# Changes to a nanobody against an EFTu/EF1A C-terminal domain-containing protein

The surface covered by the nanobody is made mostly of strands and their adjoining loops, with hydrophobic side chains lying beside acidic ones. It belongs to a translation elongation factor EFTu/EF1A C-terminal domain-containing protein from Xanthomonadaceae, and the sequence used may be one domain of that protein. All structures and all changes in binding were computed, not measured.

Target: MNPDVAIEVRFKTPDEGGRTKSIKAQTYSCPMLIDEEGYDCRLLLKGDEILLGERYVIDVKFMNADLVLPKLFVDKAISLWEGKIIATGRILRIYS

Starting nanobody: QVQLVESGGGVVQPGRSLRLSCAASGSLFGILTIGWYRQAPGKQRELVASIIIATGSINYADSVKGRFTISRDNSKNTMYLQMNSLKPEDTAVYYCYAFQELLGSDDGSPYRLYWGQGTQVTVSS

This is the structural model for those sequences.
């Protein structure tokens, strides 16, 4: 799967209103918020465990990249949504 | 297409209660989640309470569990936050929010997050 972007992202701790458990999976799917607009995306985790409160660089694939990519630039602030904001970060790289 | 208007904020002493209201209008089809966030000075906006519309499931931040109760009145398109036993650390601007799946596609449909303008709650002795 060819990623569309890389993000630098931190998942919120439970005290911050984030998830209660870390994520360990090949992929994790959720909407990404860009300003107030949400777009389905897939985080390519490759089986790594993502600990809450730590920063990671994660490759991301969008379901509809053509809709999203024109809105993105390096350092653009983003969030991840799972019924609430569970992570915040920025666009680190946009793959051509 | 969704408008949210909060009311009910104010200045109260510790231990007192307030009830916030959030009236929703506009195109309300497709709303998946509603709830409240708050933002204290110098801090990031944090979740207070949420309702998943499809299941009625309610989630509260640990800091407000047992003191705050979220509810809604569907006949008035209004959501409420009952805030009991208020503490100085509850001082913040409170925002209601709605998360909507936009019509047009089940695959990768765009979503929209709506915020109210906010209502100030100040708890001080």

Residues are numbered sequentially along each chain, without an antibody numbering scheme. In the starting model, the binder's CDR3 ran along the target's E36 to D40 and reached its P31, N64 and W81. Binder framework residues met the target's E36, K84 and I85. Every change below was made in the binder, on the best design so far, and judged against that design.

## 1. F99->Y/P110->E

Following F99->Y/P110->E, predicted binding to the target was greatly reduced. In CDR3, F99 had rested against the target's P31 and W81, and P110 against its Y39. The variant could not be placed reliably, so its contacts were unknown. Adding a hydroxyl and a charge at hydrophobic contacts may have been costly, but the two effects could not be separated.

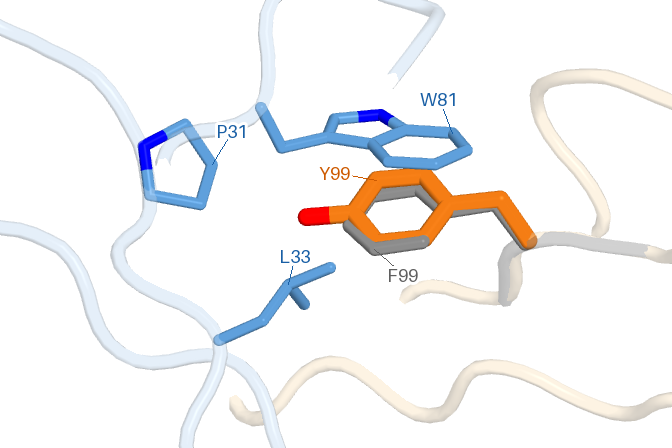
F99->Y, with the variant laid onto the earlier pose, beside target P31, L33 and W81 (old side chain gray, new one orange, target residues blue). Here and below, any dashes link polar atoms that lie close in one sampled model; the description keeps to bonds found in a majority of the models.

## 2. D107->K/P110->V

With D107->K/P110->V, the modelled complex seemed more tightly bound. V110 kept proline's contact with the target's Y39. Nearby in CDR3, D107 had only grazed the target's N64, and K107 grazed both M63 and N64. Lysine may suit this acidic surface better than aspartate, though no salt bridge appeared and the contacts did little to explain the gain. Both changes were carried forward.

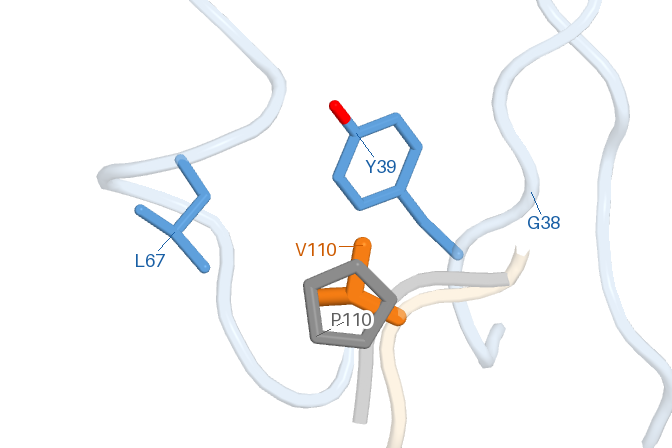
P110->V with target G38, Y39 and L67.

## 3. T33->L/S109->M

Swapping in T33->L/S109->M left a weaker predicted binder. In CDR1, L33 settled against the target's G83, which threonine had only brushed. In CDR3, S109 had hydrogen-bonded to the target's D40, including a backbone-to-backbone link that M109 lacked. The binder's F99 also left the target's P31. These losses plausibly outweighed the added contact.

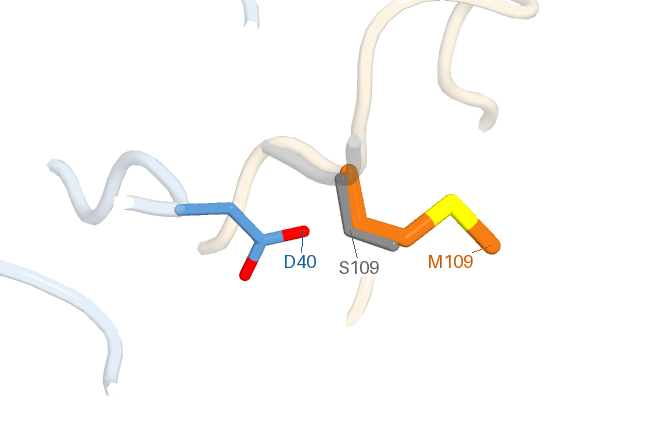
S109->M with target D40.

## 4. F99->L/V110->R/L113->M

With F99->L/V110->R/L113->M, the predicted affinity for the target fell steeply. These CDR3 positions had covered the target's P31, E36, Y39 and W81, with L113 also pairing its backbone with E36. No dependable bound arrangement emerged. Losing an aromatic ring or putting a charge beside Y39 could each have hurt, but no single change could be blamed.

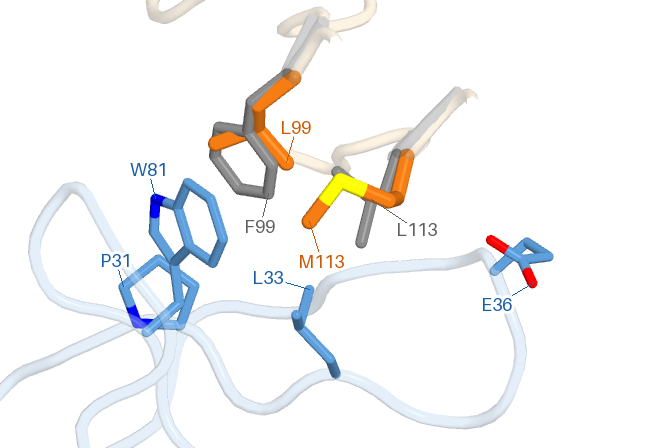
L113->M and F99->L with target P31, L33, E36 and W81.

## 5. N59->W/S109->I

Following N59->W/S109->I, computed binding was reduced. In CDR2, tryptophan made no more of the target's K84 than asparagine's glancing contact had. I109 gave up serine's hydrogen bonds to the target's D40, and its backbone bonded to N64 instead. The binder's R112 also lost its hold on the target's E36. The exchange of partners suggested an unfavorable shift in the loop.

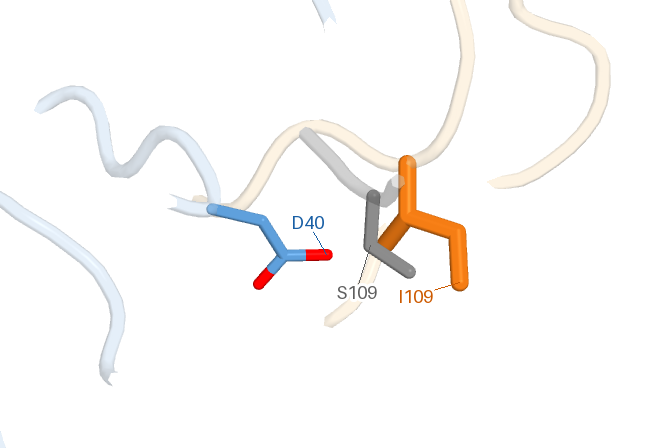
S109->I with target D40.

## 6. T33->Y/Y111->T

With T33->Y/Y111->T, the modelled complex seemed much more loosely bound. In CDR3, Y111 had lain across the target's P31, G38 and D40 and hydrogen-bonded to D40. T111 retained the backbone pairing with G38 and added a bond to that backbone, but lost the ring's contacts. Y33 gained firmer contact with the target's W81 and G83, apparently too little to compensate.

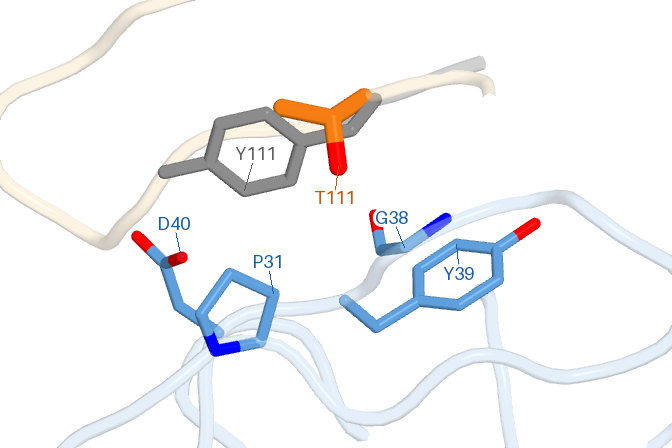
Y111->T with target P31, G38, Y39 and D40.

## 7. L28->I/Y97->F/L103->Y

Swapping in L28->I/Y97->F/L103->Y produced a stronger predicted binder. At the base of CDR3, F97 stayed against the target's W81 while giving up tyrosine's hydrogen bond to the G83 backbone, so that bond appeared dispensable. Further along, Y103 lightly touched the target's L67, where leucine had made no lasting contact. Position 28 in CDR1 made none before or after. The contacts left the gain unexplained, and all three changes were kept.

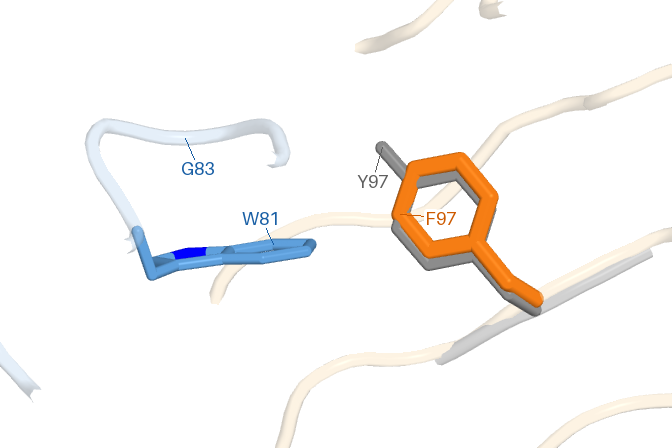
Y97->F with target W81 and G83.

## 8. F97->I/S105->T

With F97->I/S105->T, the computed affinity rose. In CDR3, T105 formed a hydrogen bond to the target's N64, whereas serine had had no steady partner. The smaller I97 only skimmed the target's W81. Elsewhere, the binder's Y37 met the target's I85, N59 met K84, and S50 bonded to the G83 backbone, although R112 lost contact with E36. Less bulk at 97 may have let this face sit closer, but the new bond could equally have helped. Both changes were carried forward.

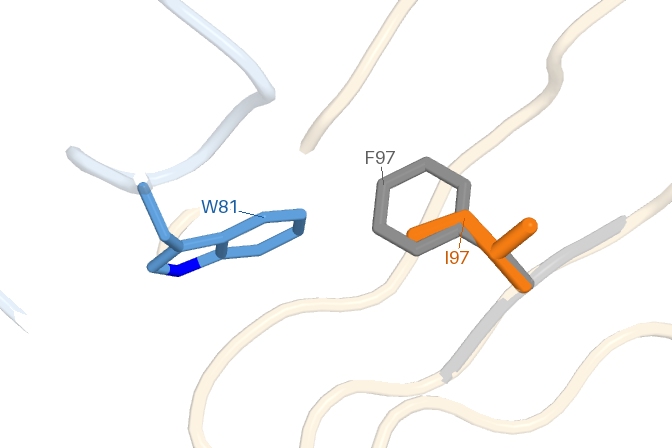
F97->I with target W81.

## 9. N59->F/S109->K

Following N59->F/S109->K, predicted binding was essentially unaltered. K109 preserved serine's backbone hydrogen bonds to the target's D40, so a long side chain could fit here. F59 touched the target's K84 more lightly than asparagine had. The binder lost contacts with the target's G83 and I85, while its R112 regained E36. The changes were not kept.

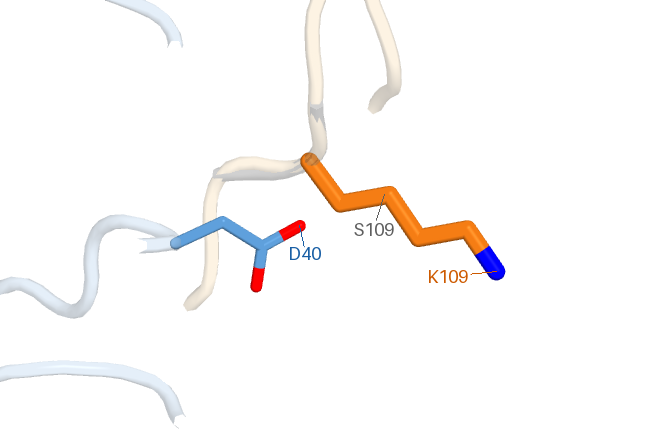
S109->K with target D40.

## 10. G108->L/Y111->N

With G108->L/Y111->N, the complex seemed far more loosely bound in the prediction. N111 kept only the backbone pairing with the target's G38, losing tyrosine's contacts with P31 and D40. G108 in CDR3 had bonded through its backbone to the target's N64, which L108 merely brushed. The binder's T105, K107 and S109 lost interactions too, suggesting that this whole stretch had loosened.

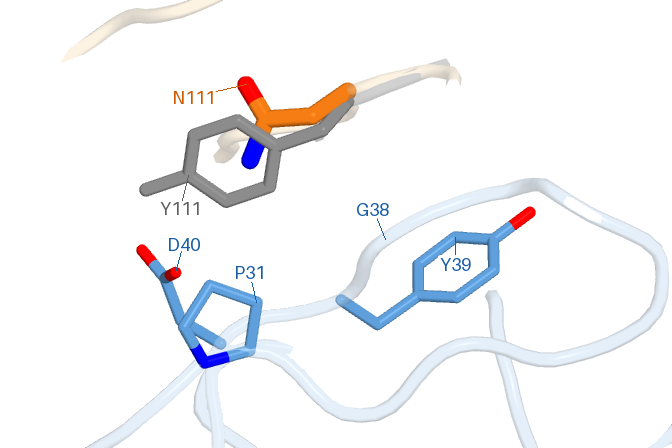
Y111->N with target P31, G38, Y39 and D40.

## 11. K107->G/S109->D/R112->K

Swapping in K107->G/S109->D/R112->K gave a binder predicted to be weaker. K107 had by now been leaning on the target's M63, which glycine hardly reached. D109 lost the backbone-to-backbone link with the target's D40 and brought a negative charge close to it, probably a repulsive pairing. Also in CDR3, K112 stayed at the fringe of the target's E36 and E37, much like arginine.

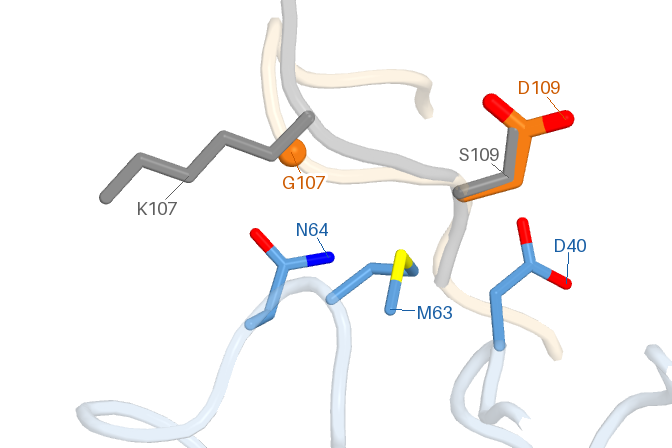
S109->D and K107->G with target D40, M63 and N64.

## 12. F99->S/G108->S

With F99->S/G108->S, the predicted affinity fell sharply. S99 still met the target's W81 but no longer reached P31. S108 pressed against the target's D40 and M63 in place of glycine's hydrogen bond to N64, and neighboring S109 lost its backbone pairing with D40. Even a small side chain at 108 may have crowded the loop, although the missing ring at 99 was just as plausible a cause.

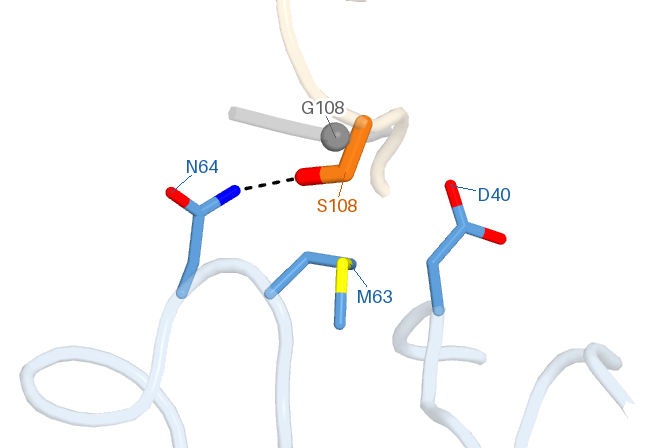
G108->S with target D40, M63 and N64.

## 13. V110->A/R112->G

Following V110->A/R112->G, modelled binding was reduced. A110 still touched the target's Y39, and G112 kept only a faint contact with E36, where arginine had also skimmed E37 and G38. Further off, the binder's Y37, T105 and K107 lost contacts with the target's I85, N64 and M63, respectively. Smaller side chains and a more flexible backbone may have left CDR3 less well braced.

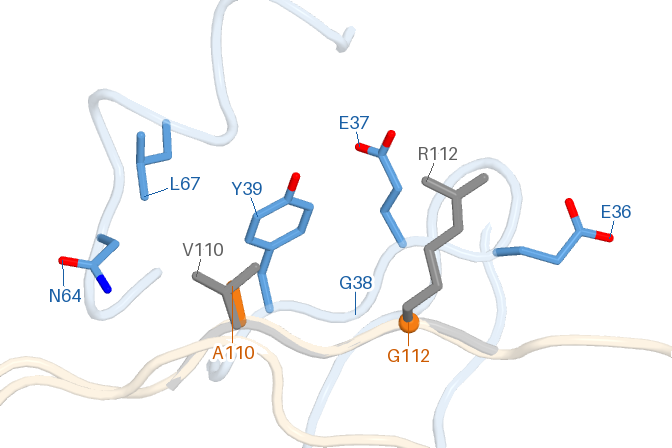
V110->A and R112->G with target E36, E37, G38, Y39, N64 and L67.

## 14. F99->R/Y103->F/Y111->S

With F99->R/Y103->F/Y111->S, the computed complex seemed much less tightly bound. R99 kept contact with the target's W81, and S111 kept the backbone pairing with G38, but neither covered P31 as the aromatic rings had. The contacts from 111 to the target's D40 also disappeared. F103 sat more firmly on the target's L67 than tyrosine had, seemingly a small return against these losses.

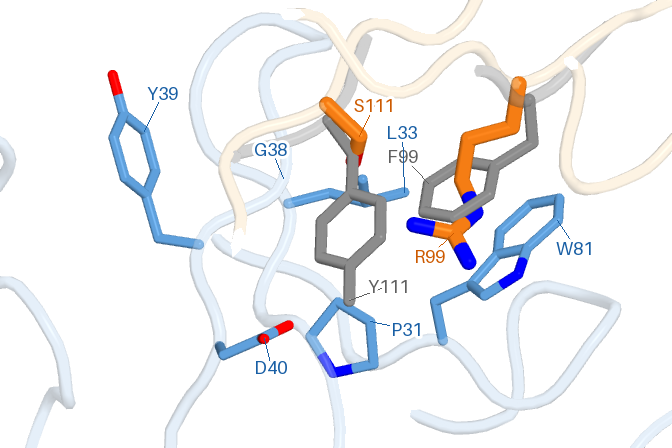
Y111->S and F99->R with target P31, L33, G38, Y39, D40 and W81.

## 15. N59->D/R112->Y/L113->Y

Swapping in N59->D/R112->Y/L113->Y left a far weaker predicted binder. Locally, contacts grew: D59 formed a salt bridge with the target's K84, and Y112 lay against E36 and E37. Y113 kept leucine's backbone pairing and its contacts with the target's L33 and W81, and extended onto E36 and I85. The binder's Y37 and S50 lost interactions with I85 and G83, perhaps displaced by the added bulk, but the contacts did not explain so large a drop.

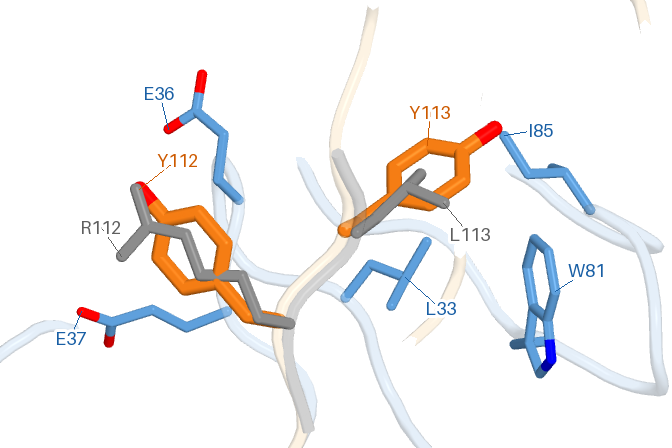
L113->Y and R112->Y with target L33, E36, E37, W81 and I85.

## 16. G108->Y/S109->Q

With G108->Y/S109->Q, the expected affinity fell. Y108 lay on the target's M63 and N64 but lacked glycine's backbone hydrogen bond. Q109 only grazed the target's G38 and D40, without serine's bonds. The binder's T105 and K107 also lost their partners. Added surface contact seemed a poor substitute for the loop's hydrogen bonds.

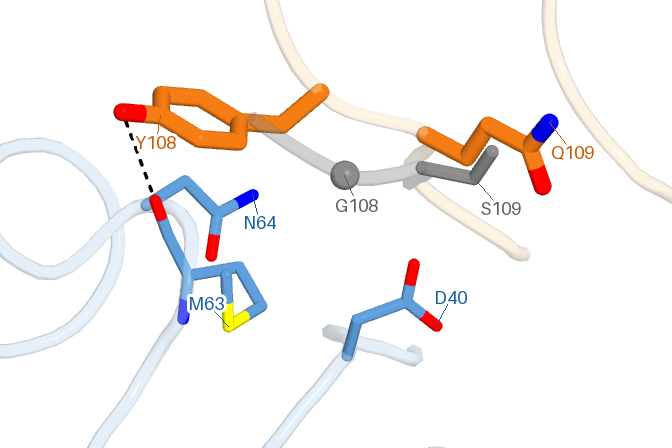
G108->Y and S109->Q with target D40, M63 and N64.

## 17. T33->P/Y111->W

Following T33->P/Y111->W, predicted binding was strongly reduced. W111 kept the target's P31 and G38 but reached toward L33 and W81, abandoning D40. The binder's F99 lost both P31 and W81, as though the larger ring had taken its place. Aromatic character alone therefore seemed insufficient at 111. However, P33 also lost threonine's contacts with the target's W81 and G83, and may have shared the cost.

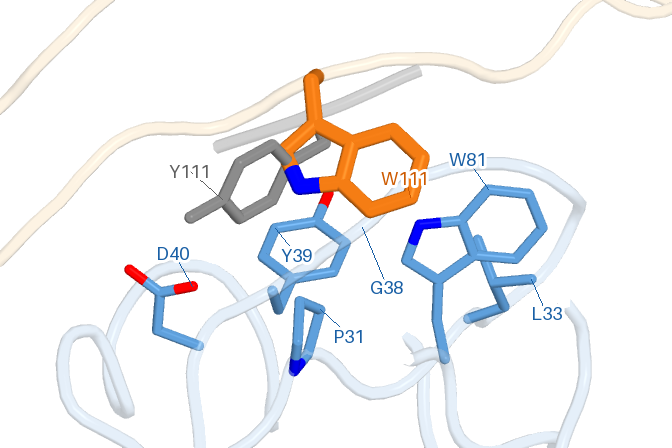
Y111->W with target P31, L33, G38, Y39, D40 and W81.

## 18. I97->G/G108->N

With I97->G/G108->N, the modelled complex seemed far more loosely bound. G97 lost even isoleucine's light touch on the target's W81. N108 rested on the target's N64 without glycine's backbone bond. The binder's Y37 switched its hydrogen bond from the target's I85 backbone to that of G83, and T33 lost W81 and G83. Removing the side chain at 97 may have let this face slip, on top of any cost at 108.

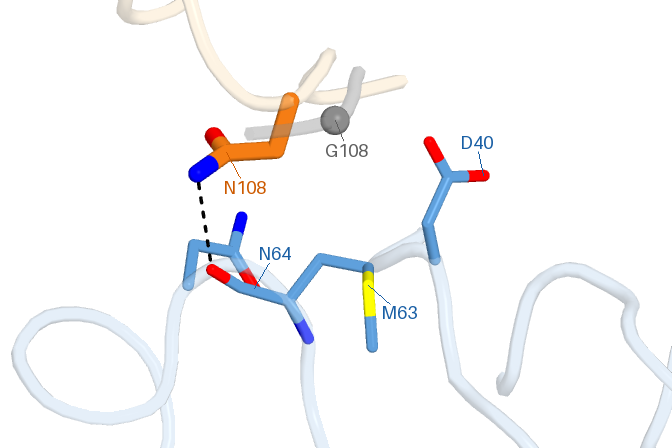
G108->N with target D40, M63 and N64.

## 19. N59->V/L113->I

Swapping in N59->V/L113->I left a binder predicted to be about equally good. V59 maintained contact with the target's K84. I113 preserved leucine's backbone pairing with the target's E36 and its contacts with L33 and W81, while also resting on E36. The binder's T33 and S50 lost contacts with G83, and R112 gained one with E36. A hydrophobic side chain of the same size seemed acceptable at 113, but the changes were not kept.

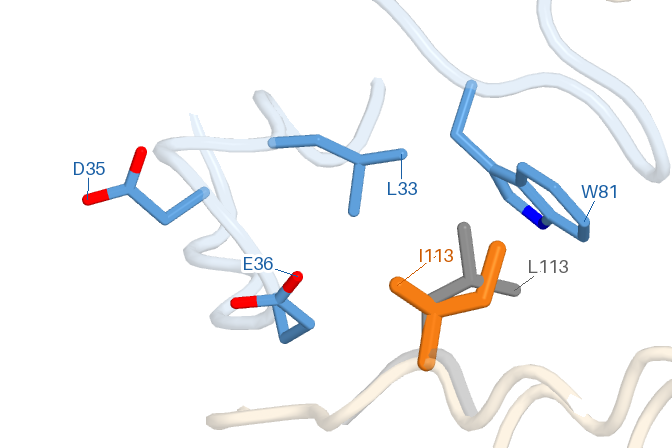
L113->I with target L33, D35, E36 and W81.

## The best design and what the target wants

Design 8 was the best overall, carrying L28->I/Y97->I/L103->Y/S105->T/D107->K/P110->V relative to the start. It was predicted to bind far better than the starting nanobody, with a confidently modelled interface.

Final nanobody: QVQLVESGGGVVQPGRSLRLSCAASGSIFGILTIGWYRQAPGKQRELVASIIIATGSINYADSVKGRFTISRDNSKNTMYLQMNSLKPEDTAVYYCIAFQELYGTDKGSVYRLYWGQGTQVTVSS

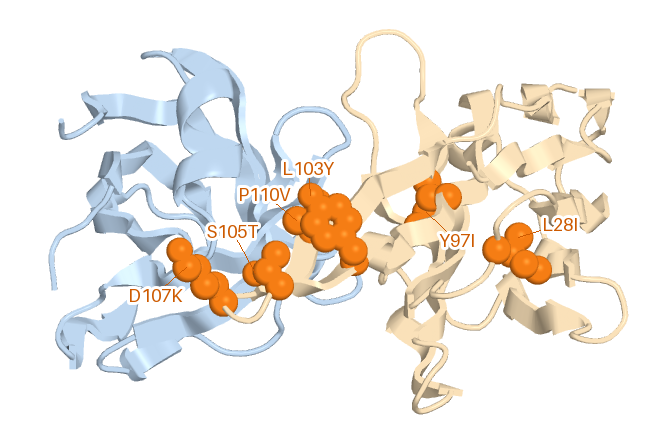
The whole final complex, with the target pale blue, the binder pale orange and side chains that differ from the start as orange spheres.

Since changes were always made in groups, the preferences at single positions are inferences. The predictions favored an interface carried by CDR3, with F99 over the target's P31 and W81, and Y111 spanning P31, G38 and D40. Every design that replaced either fared far worse. They also favored a branched aliphatic residue, leucine or isoleucine, at 113 against the target's L33 and W81, and valine at 110 against Y39.

Backbone hydrogen bonds appeared to position these side chains: binder 108 to target N64, 109 to D40, 111 to G38 and 113 to E36. The predictions favored glycine at 108, and at 109 a residue that preserved the pairing, as serine and lysine did. T105 and K107 added contacts with the target's N64 and M63. Outside CDR3, the binder's T33, Y37, L47 and S50 covered the target's W81 and G83 to I85, and W115 met E36. Isoleucine served at 97, while 59 tolerated phenylalanine or valine.

The predictions argued against an acidic residue beside the target's D40, a charge at 110, glycine at 97, and extra bulk that gained local contacts while displacing the loop's hydrogen bonds or its aromatic side chains.